# An Antibody Fv at the Surface of a SET Domain Protein

The target, a Planctomycetota SET domain protein: MTALSKKRRAKLQAKLDKHHGYRHYEDDDIAVKEIKGCGLGVFAQRQFLPAELVIEIHGQLLRHDQYEGSTYVMEMDEQWYMEPAVPAAFLNHSCSPNCELVQLTKYTMGLVAICNVEPESQLTFDYGWQADDWIPECRCGAKNCRGWVVEKSQVKKMREFAKKREKKRNKAKSA

The starting antibody Fv: VH: EVQLQESGPSLVKPSQTLSLTCSVTGDSITNSVYSWIRKFPGNKLEYMGYILYSGVTGYHPSLKSRISITRDTSKNQYYLQLNSVTTEDTATYYCARVKEFYWGQGTSVTVSS VL: DIVLTQSPATLSVTPGDSVSLSCRASQSISDLFHWYQQKSHESPRLLIKYIDTRESGIPSRFSGSGSGTDFTLSINSVETEDFGMYFCQQQYFFQITFGGGTKLEIK

In silico complex, binder last:
Amino acid sequence: MTALSKKRRAKLQAKLDKHHGYRHYEDDDIAVKEIKGCGLGVFAQRQFLPAELVIEIHGQLLRHDQYEGSTYVMEMDEQWYMEPAVPAAFLNHSCSPNCELVQLTKYTMGLVAICNVEPESQLTFDYGWQADDWIPECRCGAKNCRGWVVEKSQVKKMREFAKKREKKRNKAKSA
Amino acid sequence: EVQLQESGPSLVKPSQTLSLTCSVTGDSITNSVYSWIRKFPGNKLEYMGYILYSGVTGYHPSLKSRISITRDTSKNQYYLQLNSVTTEDTATYYCARVKEFYWGQGTSVTVSS
Amino acid sequence: DIVLTQSPATLSVTPGDSVSLSCRASQSISDLFHWYQQKSHESPRLLIKYIDTRESGIPSRFSGSGSGTDFTLSINSVETEDFGMYFCQQQYFFQITFGGGTKLEIK
């Protein structure tokens, strides 16, 4: 078990401070904007080509053995999760996304375009969550939408959760 | 336990296309970035290219005009095609998963008339 | 593009000697930098990841250090099982670069 050194922790914290999170973010590459009636999203400010790095994603590092499961996180390695900071915290899910995540450093992720992305397009990636009772229905609007914000292999399990939830509702109504 | 295994011909004639298959078990090829690497007779390693989670590919600039990496997710396999080979393409070819670098056993390919 | 230059190309030592292998990058690189060992007829084996972190199962006689452009693999008291090729590797985005290798051989 290796604890994060003081020097490495300070380096990571300095990166977080440099990319201080706020709801109002805009640069030459991206902007955080309101989605009418739906909250915030991250939008392209210019064209991106396939395989082009859109942004580097920084965040709060959380140890696996101290993580309580209360927030959305990205898995970095066997010891660390990373909770994304603004602007990346506002990246939304799509079942047919225009970006994907890749690791850039031990403690950061990159958002990479996987198709041509035009200016003003919303930047999305596939969250790929595991099936669970709390998983929300997906309303991304994609033609191939899976119905829930889970990886493709987990959709069958989500149908089982939905059936259990419906049966509980029906029993509660009859009581 | 991720396991990768290369398969294909051990001898290819100059000007022909080298085609190799990587079979992956213990992981889905759509969950990670996979790549092709070759080792030349002088023990020099060359990263040839990759295929992303989405299927998007990228290639070493010196190979870009003649390399193709594709996959078949239903078979959990990905493939290398290298066109117009010469004797300089003689090498041991490895498939590898980029994260945590799991390597296949390697397959020796000789380009000779 | 980034070039990794390893030196020396060959290092001849007696078991028990302590050695250092050098890898120099043509420009400053991130901590996605790793060391591999490859013995004859085997696939490369990860030794040190992220510059200085030993992979599980790697003996403590192996250690890594460096930053920026200069990186070192140290082997304290070489054992007979340590002879073979050693490669450095860096990753930037999806681009991977290998060093030319150092052969560690018995004197």

Residues were numbered sequentially along each chain. The starting site ran from acidic target Glu100, across a hydrophobic patch of Leu53, Val102, Leu104 and Val112, to basic Lys106. All structures and outcomes were computed predictions, not laboratory measurements. Each candidate was built on, and compared with, the best design so far, the incumbent.

## Around target Glu100 and Lys106

The first candidate combined heavy-chain p.Leu52Met with light-chain p.Ser30Gly. The leucine had rested against target Glu100, while the serine grazed target Leu104 and Thr105. Our model suggested that the pair hindered recognition. No reliable pose emerged to explain why.

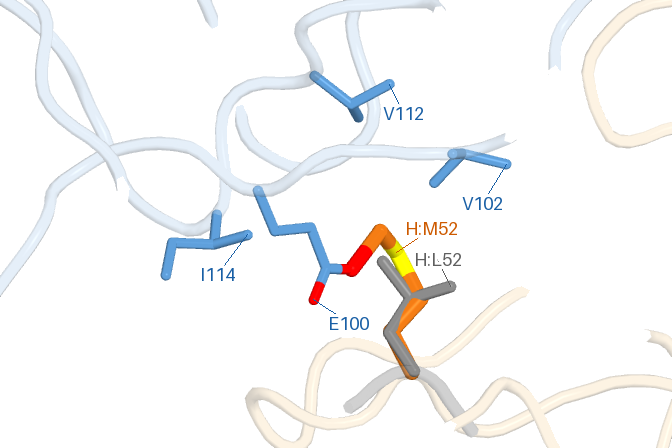
Heavy-chain p.Leu52Met is shown near target Glu100 and Ile114, with the old side chain gray, the new orange and target residues blue. Dashes in these pictures mark polar contacts in a single prediction; the discussion ignores those that don't recur across predictions.

Heavy-chain p.Tyr53Phe and light-chain p.Asp31Ala replaced a tyrosine lying against target Glu100 and an aspartate hydrogen-bonded to the backbone of target Lys106. With these edits, predicted affinity fell. The binder could not be placed with confidence, although alanine's side chain could not have kept that bond.

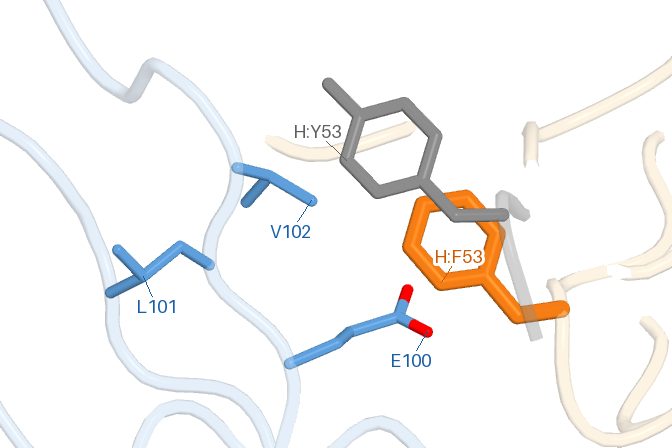
Heavy-chain p.Tyr53Phe is shown with target Glu100, Leu101 and Val102.

Light-chain p.Thr53Tyr/p.Phe93Trp enlarged a threonine that brushed target Lys106 and a phenylalanine seated on target Leu53 and Leu104. Relative to the incumbent, the modelled interaction was weaker. Its geometry was uncertain, leaving crowding only a conjecture.

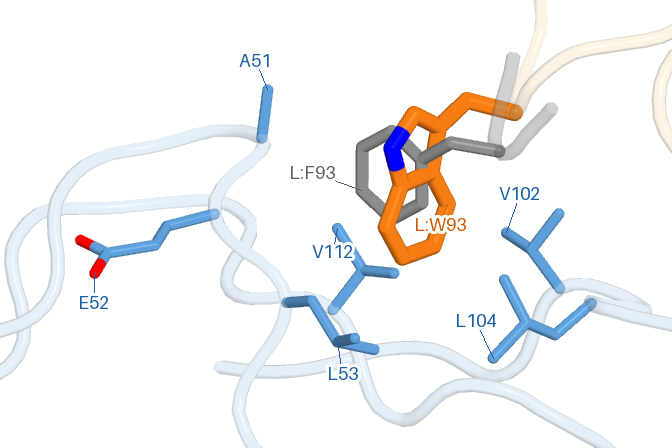
Light-chain p.Phe93Trp appears beside target Leu53, Leu104 and Val112.

Heavy-chain p.Tyr53Phe, beside target Glu100, returned with light-chain p.Thr53Ala, at the edge of target Lys106. The computed verdict was a roughly equivalent binder, and the starting design stayed. Heavy-chain Phe53 touched target Glu100 and Asp126, its backbone hydrogen-bonding to the former, while the alanine made no lasting contact. The tyrosine hydroxyl thus seemed dispensable, implicating light-chain p.Asp31Ala in the second candidate's decline.

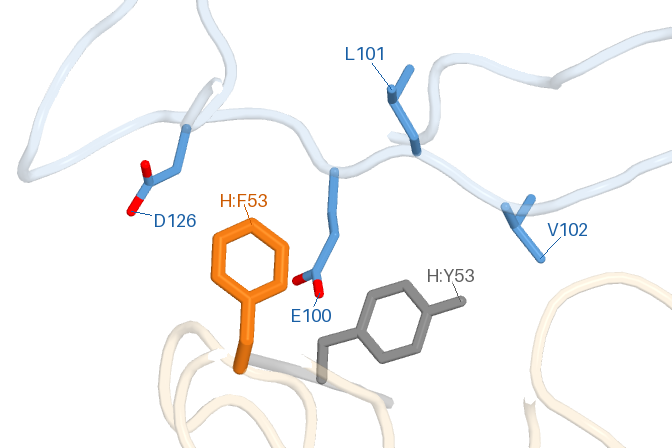
Heavy-chain p.Tyr53Phe is drawn with target Glu100 and Asp126.

Heavy-chain p.Leu52Lys/p.Tyr53Asp put charges on two neighbours of target Glu100, while light-chain p.Asp31Gln altered the partner of the target Lys106 backbone. Binding was predicted to deteriorate. Without a trustworthy pose, the cause remained open.

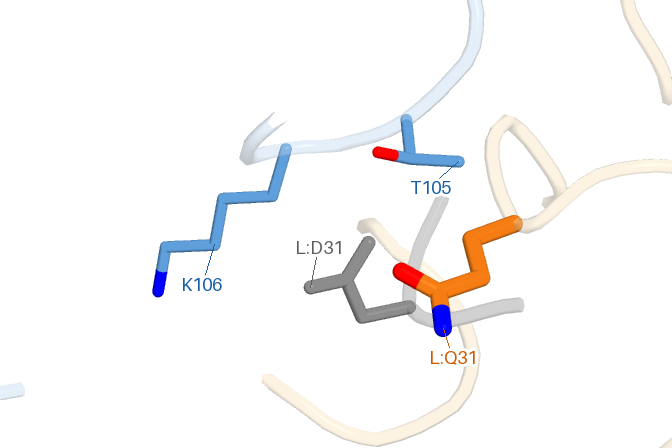
Light-chain p.Asp31Gln is shown with target Thr105 and Lys106.

## Target Glu151 and the light-chain loops

Heavy-chain p.Asn31Arg/p.Tyr53Lys replaced an asparagine that scarcely reached target Glu151 and the tyrosine on target Glu100. Our model suggested that this greatly enhanced recognition, and the candidate became the incumbent. The arginine formed a salt bridge with target Glu151; the lysine lay along target Glu100 and hydrogen-bonded to it through its own backbone. Positive charge plausibly suited this acidic surface, though neither edit was tested alone.

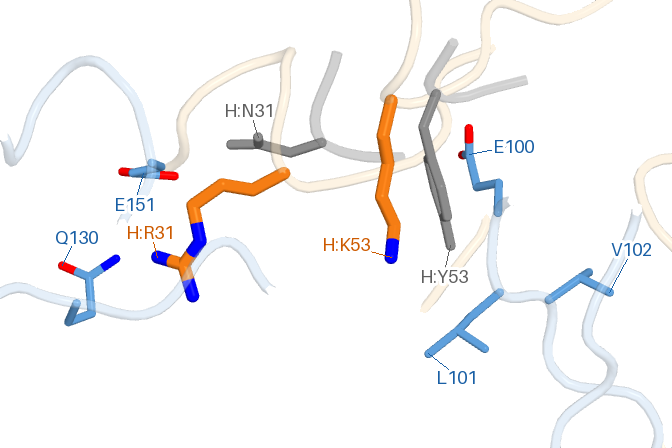
Heavy-chain p.Asn31Arg/p.Tyr53Lys appears with target Glu100 and Glu151.

Light-chain p.Ser30Asn/p.Asp52Ser/p.Thr53Asp followed. In the incumbent, light-chain Ser30 hydrogen-bonded to the target Leu104 backbone and light-chain Thr53 to target Lys106, while light-chain Asp52 had no regular target partner. With these edits, predicted affinity rose, and all three were carried forward. The asparagine kept the backbone bond and added contact with target Thr105, the new serine stayed unengaged, and the new aspartate formed a salt bridge with target Lys106. Elsewhere, light-chain Tyr50 gained a hydrogen bond to target Gln103, and heavy-chain Ser54 met target Ile114. Charge pairing and a closer fit may both have contributed.

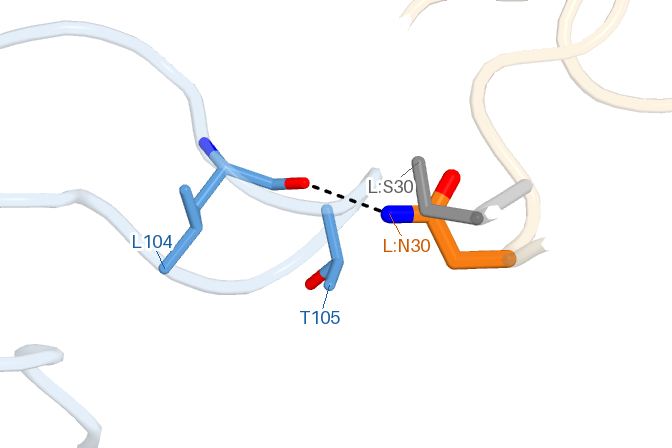
Light-chain p.Ser30Asn is shown beside target Leu104 and Thr105.

Heavy-chain p.Arg31Asn/p.Ser54Thr came with light-chain p.Asp31Thr. The arginine had paired with target Glu151, the serine had engaged target Glu100 and Ile114, and the aspartate target Thr105 and Lys106. Against the incumbent, the modelled interaction weakened. Heavy-chain Thr54 preserved the serine's contacts, but position 31 of both chains disengaged, and light-chain Asn30 and Tyr50 lost their hydrogen bonds. These losses probably explained the decline.

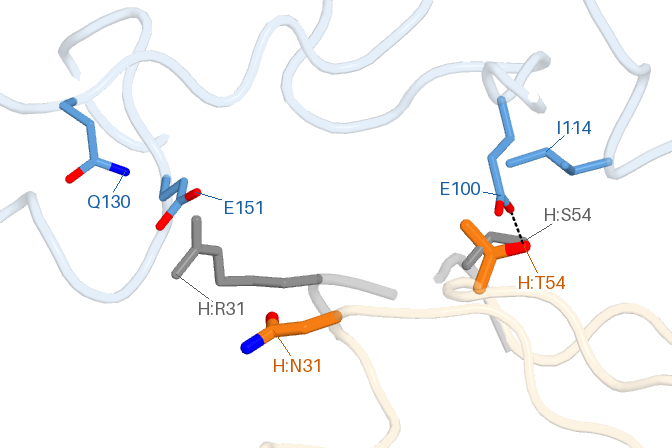
Heavy-chain p.Arg31Asn/p.Ser54Thr is drawn with target Glu100, Ile114 and Glu151.

## CDR-H2 and the light-chain aromatics

Heavy-chain p.Leu52Ser and light-chain p.Asp53Trp/p.Phe94Gly changed the leucine on target Glu100, the aspartate paired with target Lys106, and a ring covering target Val102 and Val112. The computed verdict was a severely impaired binder. The serine lost contact, the glycine only skimmed target Val102, and the tryptophan leaned on target Lys106 and Tyr107. The pose shifted, breaking the backbone bonds from heavy-chain Lys53 and Ser54 to target Glu100. New contacts elsewhere apparently could not replace the lost packing and salt bridge.

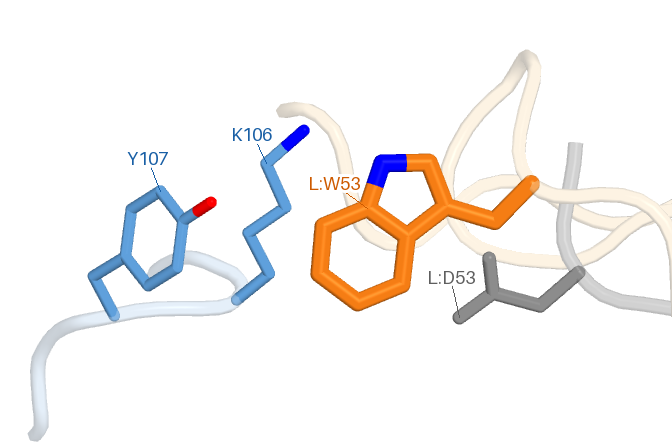
Light-chain p.Asp53Trp appears with target Lys106 and Tyr107.

Heavy-chain p.Leu52Phe, again beside target Glu100, accompanied light-chain p.Leu32Gln/p.Tyr50Ala. The light-chain leucine had spanned target Gln103 to Thr105, and the tyrosine had bonded to target Gln103 while flanking Lys106. Binding was expected to deteriorate sharply. No dependable pose was obtained, so lost light-chain packing was only one possible cause.

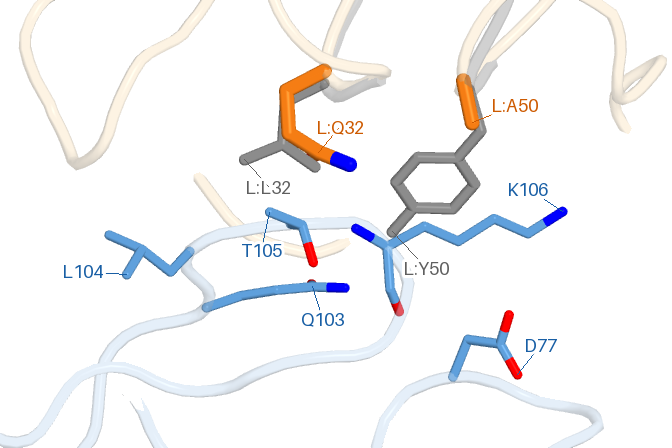
Light-chain p.Leu32Gln/p.Tyr50Ala is overlaid on the incumbent's pose near target Gln103 to Lys106.

Heavy-chain p.Lys53Arg/p.Gly58Val/p.Lys99Ser replaced the lysine on target Glu100, a glycine without stable target contact, and a lysine hydrogen-bonded to the target Met76 backbone. Our model suggested enhanced recognition, making this the incumbent. The arginine retained its predecessor's contacts, adding a salt bridge with target Glu100 and a hydrogen bond to the target Leu101 backbone. The valine just reached target Ala51, and the serine made no persistent contact. Arginine's broad, hydrogen-donating guanidinium group offered the likeliest explanation, but its effect was not isolated.

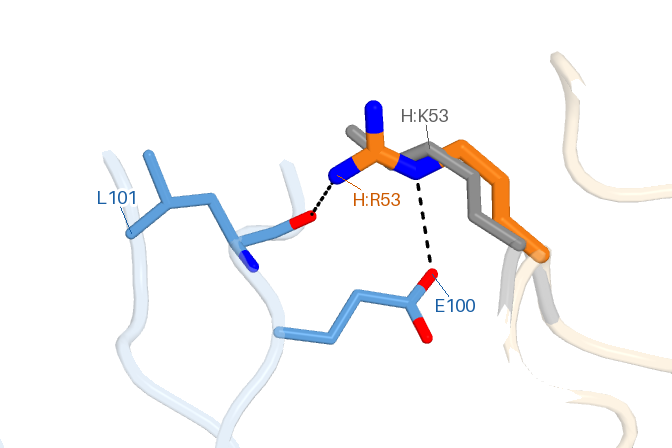
Heavy-chain p.Lys53Arg is shown with target Glu100 and Leu101.

## Target Gln103 and the hydrophobic patch

Light-chain p.Tyr50Glu/p.Phe93Tyr altered the tyrosine at target Gln103 and Lys106 and the phenylalanine on target Leu53, Leu104 and Val112. With these edits, predicted affinity fell steeply. The glutamate traded the bond to target Gln103 for a salt bridge with Lys106, and the new tyrosine hydrogen-bonded to the target Ala51 backbone. However, heavy-chain Arg31 lost its salt bridge, and light-chain Asn30 and Asp31 their bonds to the target backbone. Local gains seemed to come at the expense of the wider fit.

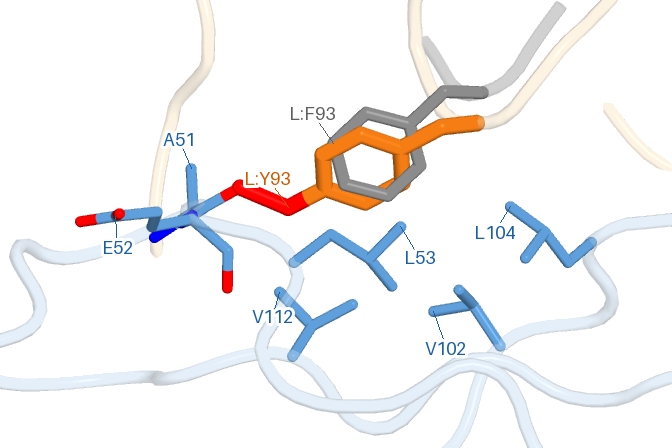
Light-chain p.Phe93Tyr is drawn with target Ala51, Leu53 and Leu104.

Heavy-chain p.Ser54Glu and light-chain p.Asp31Tyr/p.Tyr50Arg replaced hydrogen-bond partners of target Glu100, Lys106 and Gln103, respectively. Relative to the incumbent, the modelled interaction was much weaker. The binder's placement was unresolved, but like charges near target Glu100 and Lys106 may have caused repulsion.

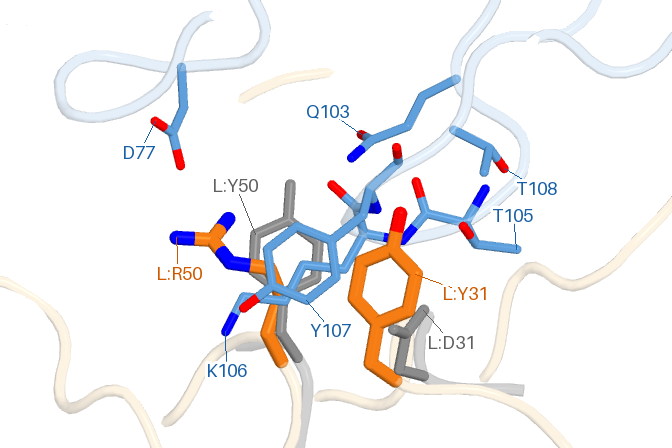
Light-chain p.Asp31Tyr/p.Tyr50Arg is overlaid on the incumbent's pose near target Gln103 and Lys106.

Light-chain p.Leu32Phe/p.Tyr50Ile/p.Phe93Tyr changed the leucine on target Leu104 and Thr105, the tyrosine bonded to target Gln103, and the phenylalanine on the hydrophobic patch. The computed verdict was a greatly impaired binder. Packing largely survived, and the new tyrosine again bonded to target Ala51, but hydrogen bonds to target Gln103 and the Leu104 backbone vanished. Both candidates carrying light-chain Tyr93 also lacked light-chain Tyr50, so those effects could not be separated.

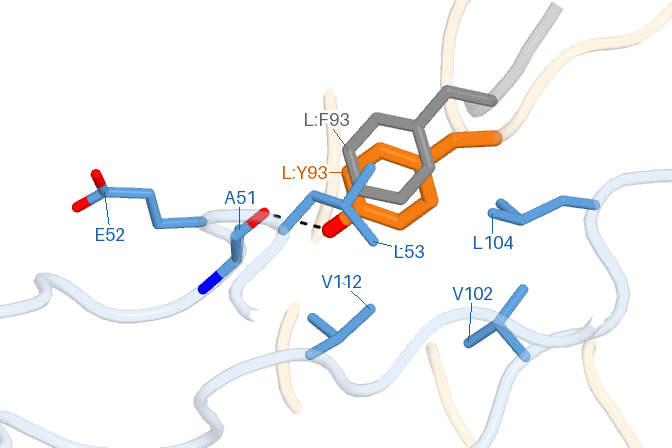
Light-chain p.Phe93Tyr appears among target Ala51, Val102 and Val112.

Light-chain p.Leu32Glu/p.Asp53Thr/p.Phe93Gly replaced the same leucine and phenylalanine, both on target Leu104, and the aspartate paired with target Lys106. Binding was predicted to deteriorate. The glutamate touched target Thr105 and bonded to the Lys106 backbone, but the threonine and glycine kept only glancing contacts, and light-chain Asn30 and Asp31 lost their hydrogen bonds. New contacts from light-chain Tyr92 presumably fell short of compensating.

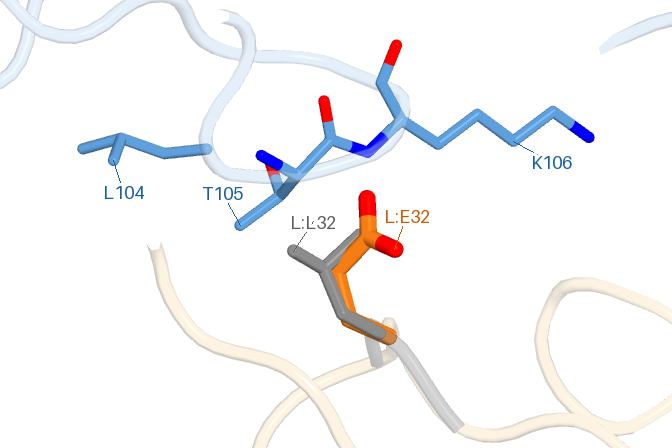
Light-chain p.Leu32Glu is shown near target Leu104 to Lys106, with the incumbent laid onto the new pose.

## The interface as a whole

The best design came from the eleventh candidate: VH: EVQLQESGPSLVKPSQTLSLTCSVTGDSITRSVYSWIRKFPGNKLEYMGYILRSGVTVYHPSLKSRISITRDTSKNQYYLQLNSVTTEDTATYYCARVSEFYWGQGTSVTVSS VL: DIVLTQSPATLSVTPGDSVSLSCRASQSINDLFHWYQQKSHESPRLLIKYISDRESGIPSRFSGSGSGTDFTLSINSVETEDFGMYFCQQQYFFQITFGGGTKLEIK

It carried heavy-chain p.Asn31Arg/p.Tyr53Arg/p.Gly58Val/p.Lys99Ser and light-chain p.Ser30Asn/p.Asp52Ser/p.Thr53Asp. It was predicted to bind far better than the starting design, with moderate confidence in its interface.

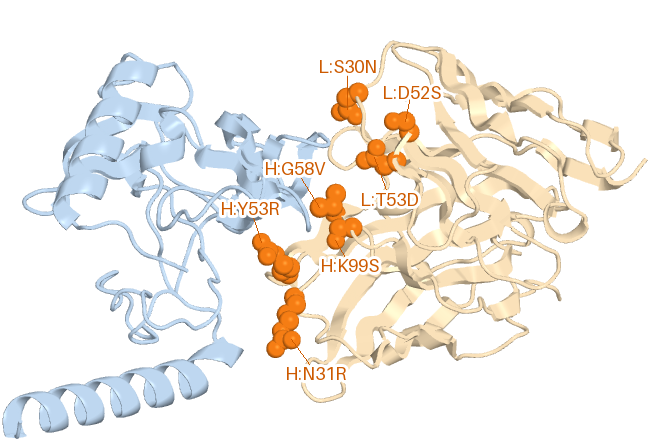
The final complex is shown with the target pale blue, the binder pale orange and side chains differing from the start as orange spheres.

The predictions favored complementary charges around a hydrophobic centre, although grouped edits left individual preferences as inferences. Arginines at heavy-chain positions 31 and 53 paired with target Glu151 and Glu100, and light-chain Asp53 with target Lys106. Nonpolar light-chain Leu32, Phe93 and Phe94 covered the patch, while heavy-chain Leu52 and Val56 met target Glu100 and Ile114. Hydrogen bonds came from compact polar residues, heavy-chain Ser54 and light-chain Asn30 and Asp31, and from light-chain Tyr50. The predictions disfavored candidates that replaced heavy-chain Leu52 or light-chain Asp31 or Tyr50, altered either phenylalanine on the patch, or gained a new bond at the cost of several established ones.